# Minibinder variants against a clostridial ACT domain-containing protein

The target was an ACT domain-containing protein from Clostridia.

Target sequence: MIIKQLSVFVENKKGRLLSIVEILAENDIDISSLSIADTADFGVLRLIVDKPNEAKAALKEAGIVVKITDVVAVVMEDAPGGVAAALRVVYDNDIDVEYMYAAIGKTTGKALMVLRPSDLEKAEEVLTKAGFGAVNPGDIYRI

Starting binder sequence: SSEELKEAIKRILRRIISGLQDYLRDEAEEFYLNPNASEEDREYFREEWEEVQEIIEELLEIIKKLSQ

Nothing here rests on measurement; every structure and outcome is a computed prediction.

## 1. D22→Q, L33→M, E57→V

Modeling suggested that, upon D22→Q, L33→M and E57→V, the binder lost much of its affinity. On binder helix 1, D22 had grazed target K60 and L33 had rested against target F9. On helix 2, E57 had paired with target R16, close to the like-charged target E11. The variant had no reliable pose, so the cause was unresolved. The starting design remained the incumbent, the best design so far.

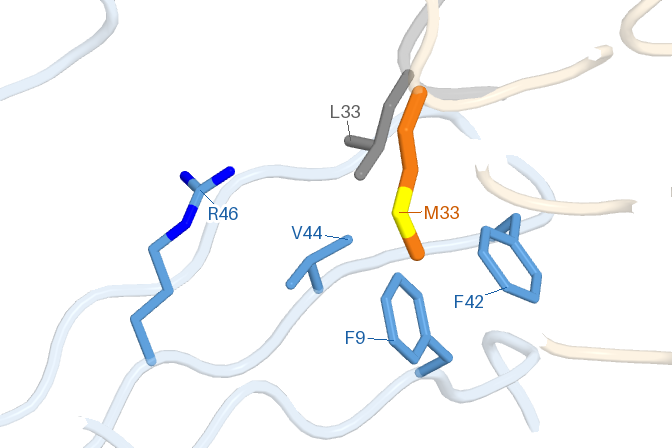
L33→M overlaid on the earlier pose near target F9, F42 and V44, with the old side chain gray, the new one orange and target residues blue. Dashes in these pictures mark polar contacts in a single prediction; the text goes by what most predictions agree on, which may be fewer bonds.

## 2. D22→N, L33→V, L60→V

With D22→N, L33→V and L60→V, predicted affinity worsened sharply, and no dependable pose emerged. Binder D22 and helix 2's L60 had only brushed the target's K60–G63 stretch. A shorter side chain at binder position 33 may have reached target F9 poorly, but the three substitutions could not be separated. None was kept.

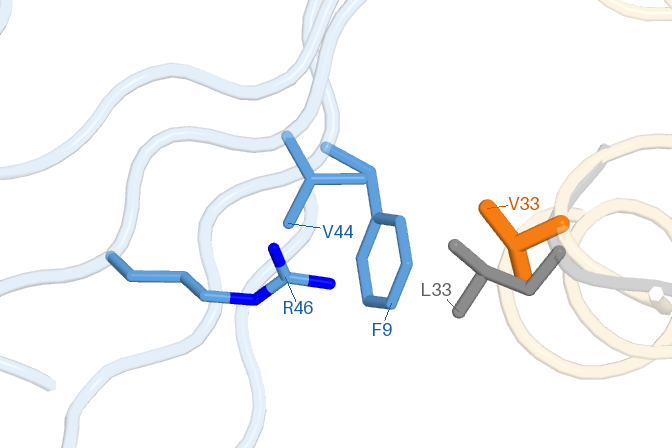
L33→V overlaid on the earlier pose near target F9, V44 and R46.

## 3. E29→Q

Our calculations indicated that E29→Q strongly disfavored complex formation. Binder E29, on helix 1, had formed a salt bridge with K67 on a target strand. Glutamine preserved the size but removed the charge, and the pose became uncertain, suggesting that the charge itself mattered. The incumbent stood.

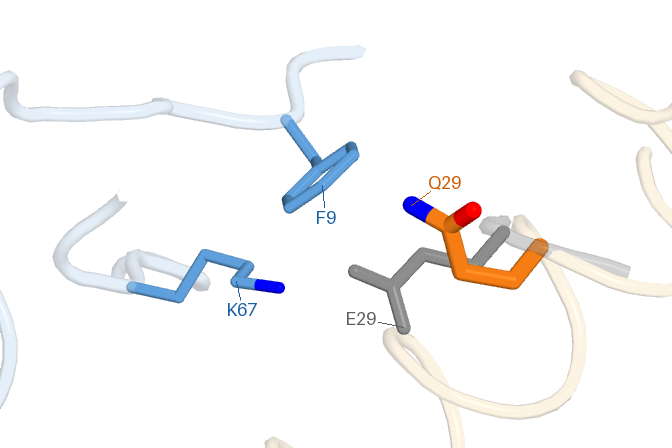
E29→Q overlaid on the earlier pose near target F9 and K67.

## 4. Y32→S

Under Y32→S, predicted binding was far worse. Binder Y32, on helix 1, had lain against target T39, F42, G43 and V44 and hydrogen-bonded to the target F42 backbone. Serine offered a hydroxyl without the ring's reach or surface, which probably explains why no convincing pose remained. It was discarded.

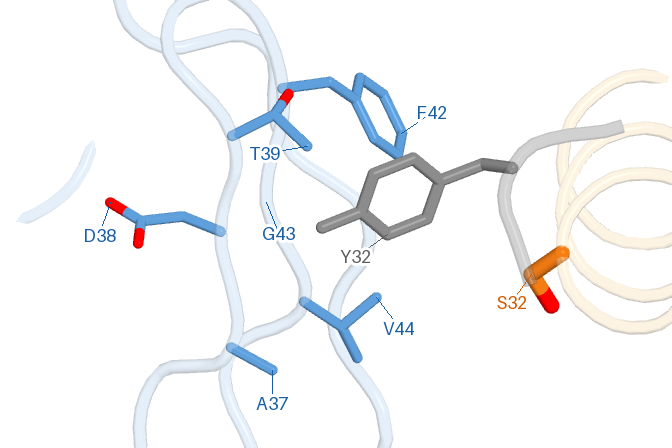
Y32→S overlaid on the earlier pose near target T39, F42, G43 and V44.

## 5. A28→M

When A28→M was put into binder helix 1, predicted affinity fell. Alanine had touched both target F9 and F42, whereas methionine touched only F9. Binder Y32 gained a hydrogen bond to target T39, but binder Q21 lost contact with target G63. The space beside the two rings seemed to suit a small residue, and alanine stayed.

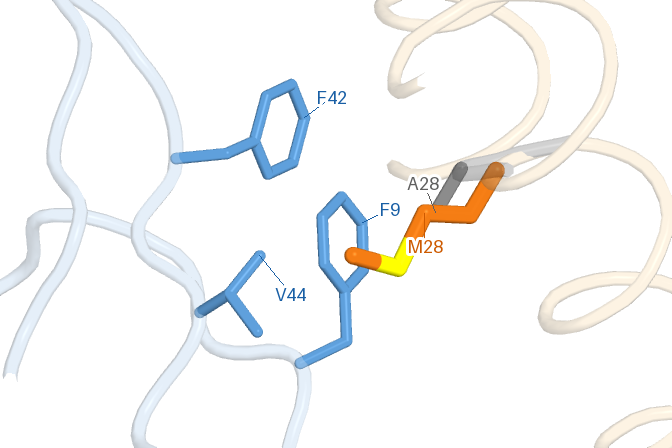
A28→M beside target F9, F42 and V44.

## 6. L24→Y, Y32→N

Modeling suggested that L24→Y with Y32→N cost the binder much of its affinity, leaving no trustworthy pose. Binder L24, on helix 1, had packed against target V65, where tyrosine may have been too bulky. Removing the ring at binder position 32 could also have sufficed, as the serine variant implied. Both substitutions were dropped.

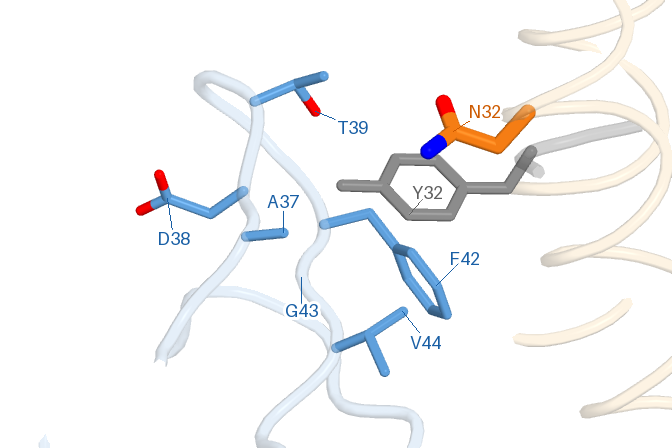
Y32→N overlaid on the earlier pose near target T39, F42, G43 and V44.

## 7. R14→V

With R14→V, predicted affinity dropped steeply. Binder R14, on helix 1, had made a salt bridge to E61 on a target helix. Valine had neither the length nor the charge to replace it, a likely reason that the model found no reliable pose. Arginine was retained.

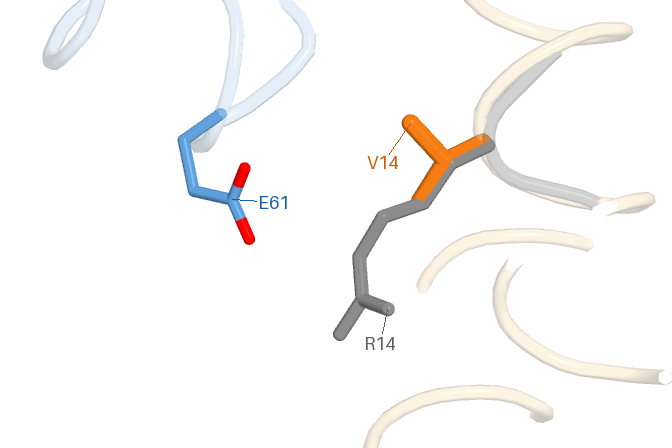
R14→V overlaid on the earlier pose near target E61.

## 8. R25→K, F45→Y, E57→L

Our calculations indicated that R25→K, F45→Y and E57→L together disfavored complex formation. On helix 1, binder K25 lay against target K67 as arginine had. On helix 2, Y45 lost phenylalanine's packing against target F42, and L57 lost glutamate's salt bridge to target R16. Binder Y32 also slipped from target T39 and V44. Thinner aromatic packing plausibly contributed, and the incumbent was unchanged.

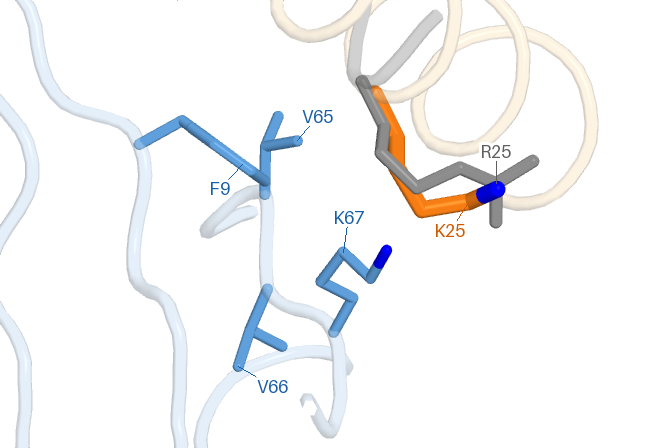
R25→K beside target V65, V66 and K67.

## 9. Q21→K, D22→S

Under Q21→K and D22→S, binding was predicted to be much worse, with no settled pose. Binder Q21, on helix 1, had hydrogen-bonded to the backbone of target K60 and I64 and touched target K60, G63 and V65. Adding a positive charge while removing a negative one near target K60 may have been repulsive. Neither substitution was kept.

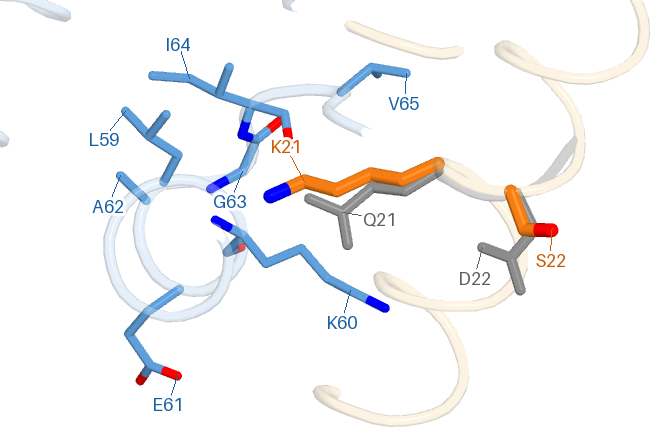
Q21→K and D22→S overlaid on the earlier pose near target K60, G63, I64 and V65.

## 10. E57→F

When E57→F was introduced, predicted affinity fell sharply and the pose became unreliable. Binder E57 had sat near target R16 and E11, and a large hydrophobic ring may have been ill suited to those charged surroundings. The starting design remained the incumbent.

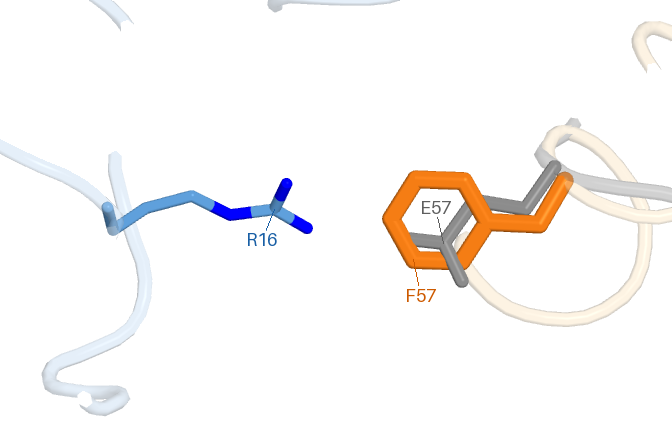
E57→F overlaid on the earlier pose near target R16.

## 11. R25→M, L60→V

Modeling suggested that, upon R25→M and L60→V, the binder gained affinity. Binder R25 had touched only target K67, whereas methionine lay along target V65, V66 and K67. Binder V60, like leucine, merely grazed target E61–G63.

Binder D22 gained a salt bridge to target K60, and binder Y32 gained packing on target F9 and a hydrogen bond to target T39. Binder Q21 lost packing on target G63 and V65, and binder A28 on target F42. An uncharged, flexible chain plausibly suited this strand better than arginine beside lysine, though the two substitutions were not separated. This variant became the incumbent.

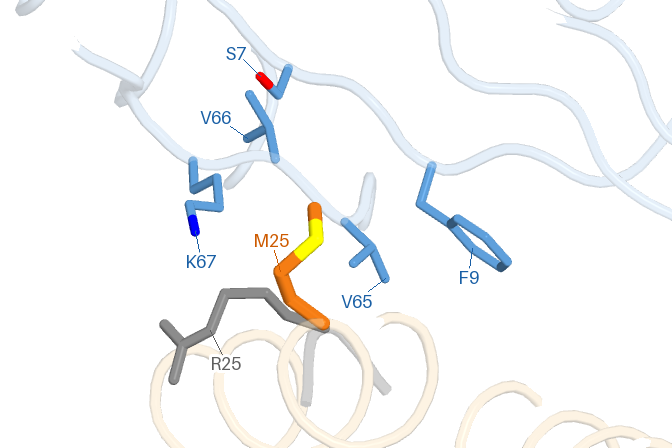
R25→M beside target V65, V66 and K67.

## 12. L24→Y, E29→R

With L24→Y and E29→R, predicted affinity worsened greatly, and no credible pose was found. Tyrosine again replaced the binder leucine that had rested on target V65, while arginine put a like charge opposite target K67. Given the E29→Q result, losing the acid could alone have been enough. The incumbent stood.

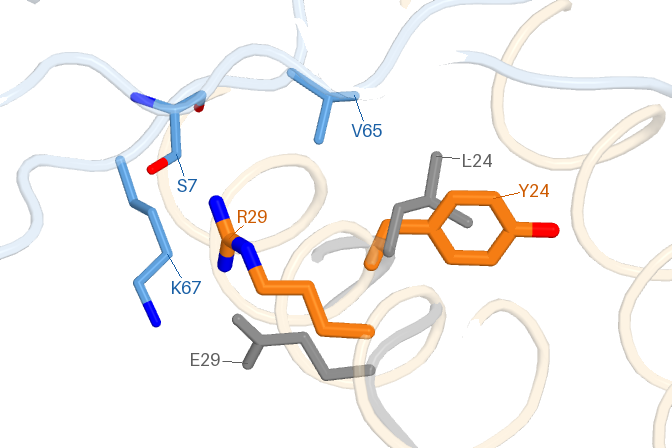
E29→R and L24→Y overlaid on the earlier pose near target S7, V65 and K67.

## 13. R14→K, R46→M

Our calculations indicated that R14→K with R46→M disfavored complex formation. Binder K14 kept the salt bridge to target E61 but lost arginine's packing there. On helix 2, binder M46 kept the packing against D41 in a target loop but lost the salt bridge. Either loss could have mattered, and both arginines were retained.

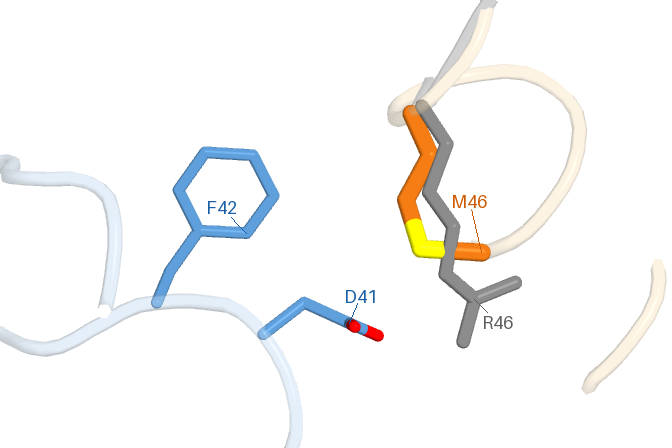
R46→M beside target D41 and F42.

## 14. Q53→M

Under Q53→M, predicted binding was better. Binder Q53, on helix 2, had hydrogen-bonded to the backbone of target G63, whereas methionine only brushed target G63 and V65. The contacts did not explain the gain, although methionine's helix propensity or nonpolar character may have helped. This variant became the incumbent.

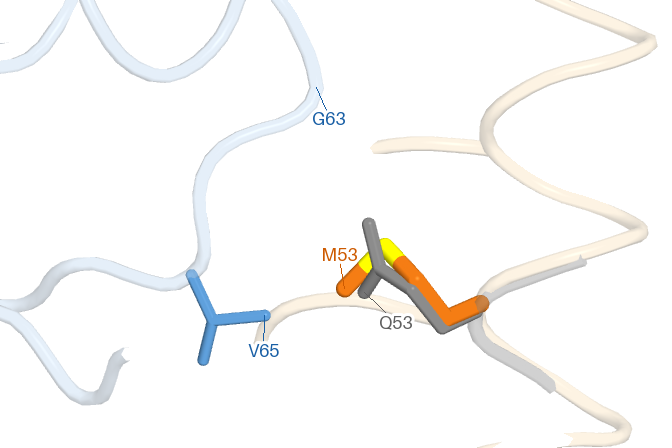
Q53→M beside target G63 and V65.

## 15. Q21→T, E47→R, E57→N

When Q21→T, E47→R and E57→N were put into the binder, predicted affinity rose. Binder T21 gave up glutamine's backbone hydrogen bonds to target K60 and I64 and packed against target G63 and V65 instead of K60. On helix 2, position 47 made no lasting contact before or after, and N57 lost what had become a faint touch on target R16. Binder M25 also lost contact with target F9, and binder Y32 a hydrogen bond to target D41.

Compact threonine may have fitted the target loop well, but no substitution could be credited alone. All three entered the incumbent.

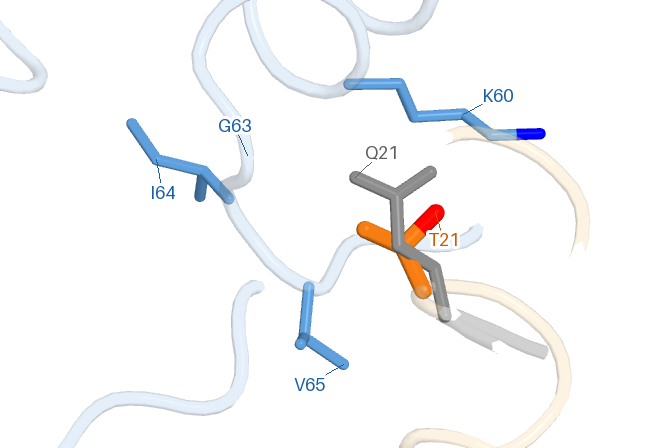
Q21→T beside target K60, G63, I64 and V65.

## 16. D22→N, L33→T, I56→T

Modeling suggested that, upon D22→N, L33→T and I56→T, the binder lost affinity. Binder N22 reduced the salt bridge with target K60 to a hydrogen bond, and T33 kept target F9 but lost V44. On helix 2, T56 still touched target G63. Binder T21 replaced S18 as a hydrogen-bond partner of target K60, and binder V60 gained packing on target A62. The lost charge and nonpolar surface apparently outweighed these gains, and the variant was dropped.

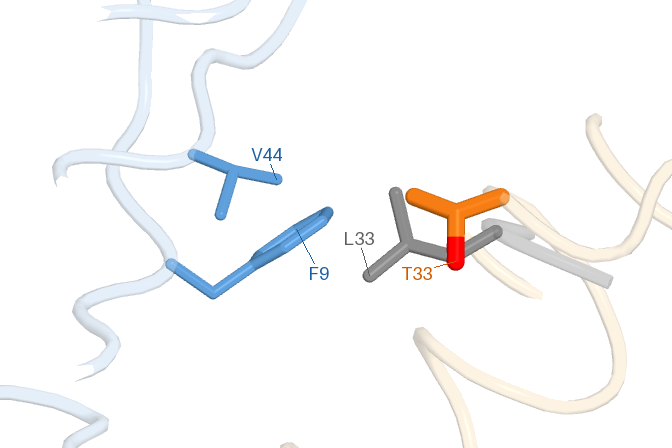
L33→T beside target F9 and V44.

## 17. R14→Y, D22→E, M25→L

With R14→Y, D22→E and M25→L, predicted affinity worsened markedly, and the pose was uncertain. Binder Y14 could not form a salt bridge with target E61, echoing R14→V. The longer acid facing target K60 and the branched leucine facing target V65–K67 could not be judged separately. The incumbent stood.

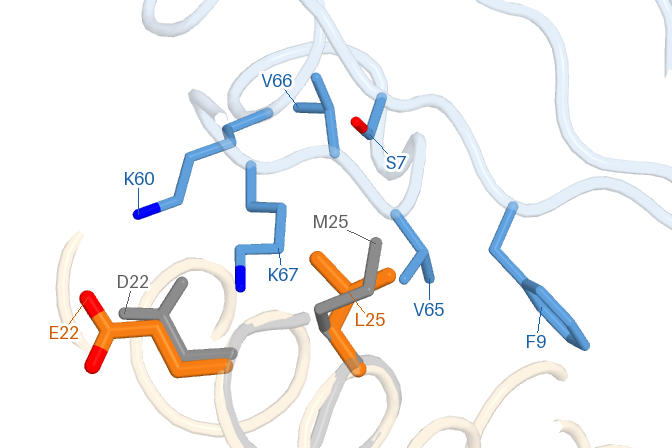
M25→L and D22→E overlaid on the earlier pose near target K60, V65, V66 and K67.

## 18. F45→E

Our calculations indicated that F45→E strongly disfavored complex formation. Binder F45 had packed against target F9 and F42. Glutamate would have placed a charge against those rings, probably explaining the absence of a reliable pose. Phenylalanine stayed.

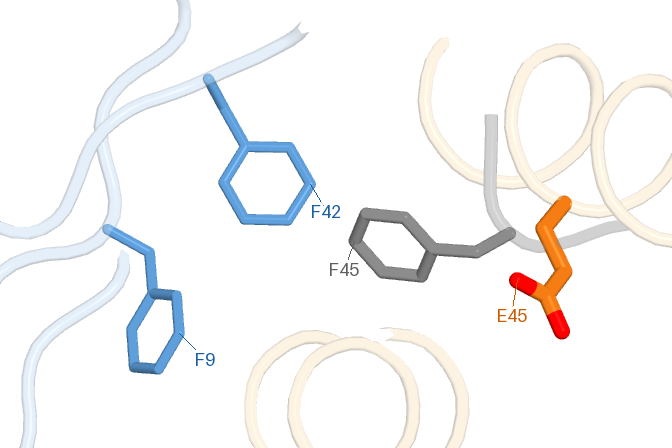
F45→E overlaid on the earlier pose near target F9 and F42.

## 19. T21→Q, M25→R, V60→L

Under T21→Q, M25→R and V60→L, which restored three starting residues, predicted binding was far worse. Binder Q21 regained its backbone hydrogen bonds to target K60 and I64, R25 touched only target K67, and L60 still grazed target E61–G63. Binder Y32 and F45 both lost target F9, and binder I56 lost target G63. The recovered hydrogen bonds apparently did not repay the lost packing, and the incumbent was kept.

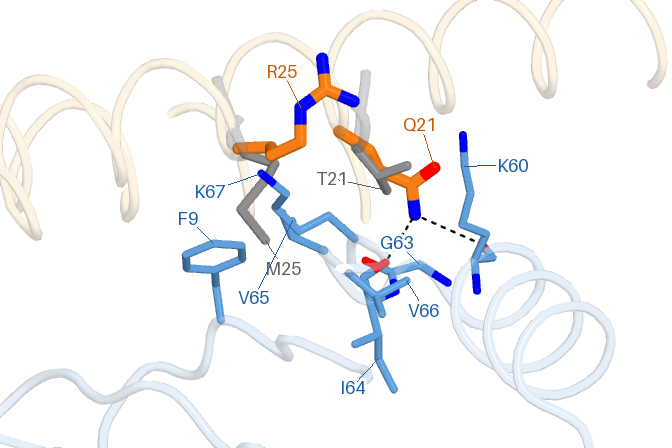
T21→Q and M25→R beside target K60, G63, I64, V65 and K67.

## The best design

Variant 15 was best overall, carrying Q21→T, R25→M, E47→R, Q53→M, E57→N and L60→V. It was predicted to bind far better than the starting design, with a confidently modeled interface.

Final binder sequence: SSEELKEAIKRILRRIISGLTDYLMDEAEEFYLNPNASEEDREYFRREWEEVMEIINELVEIIKKLSQ

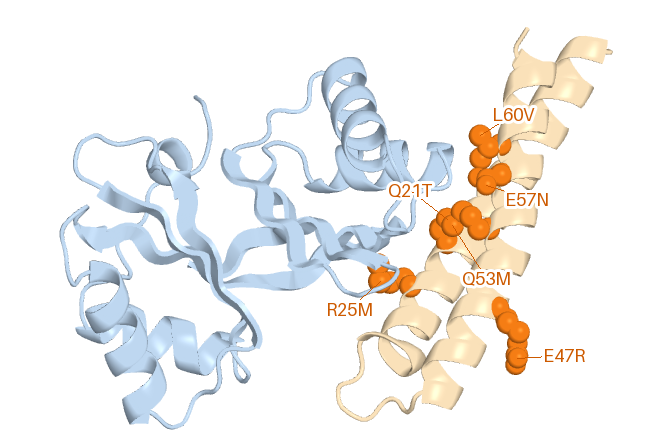
The whole final complex, with the target pale blue, the binder pale orange and side chains that differ from the start as orange spheres.

## What this target wants

The predictions favored nonpolar cover over target F9, F42, V44 and V65. That meant aromatic binder residues Y32 and F45, a small A28, and aliphatic L24 and L33. Binder W49 spanned target F9, F42 and V65 and hydrogen-bonded to target E11, but was never varied. Binder T21, M25 and I56 extended the packing along target G63–K67, although the support for each came from combined substitutions. Methionine at binder position 53 was favored on its own.

Around this patch, the predictions favored complementary charges: binder R14 with target E61, binder E29 with target K67, binder D22 with target K60, and binder R46 with target D41. Single substitutions supported the first two pairs. Binder S18 added a hydrogen bond to target K60.

The predictions argued against removing those charges, shrinking binder Y32, enlarging A28, charging position 45 or placing a hydrophobic ring at position 57. The backbone hydrogen bonds of binder Q21 and Q53 appeared dispensable, so preserving them at the expense of packing was not favored.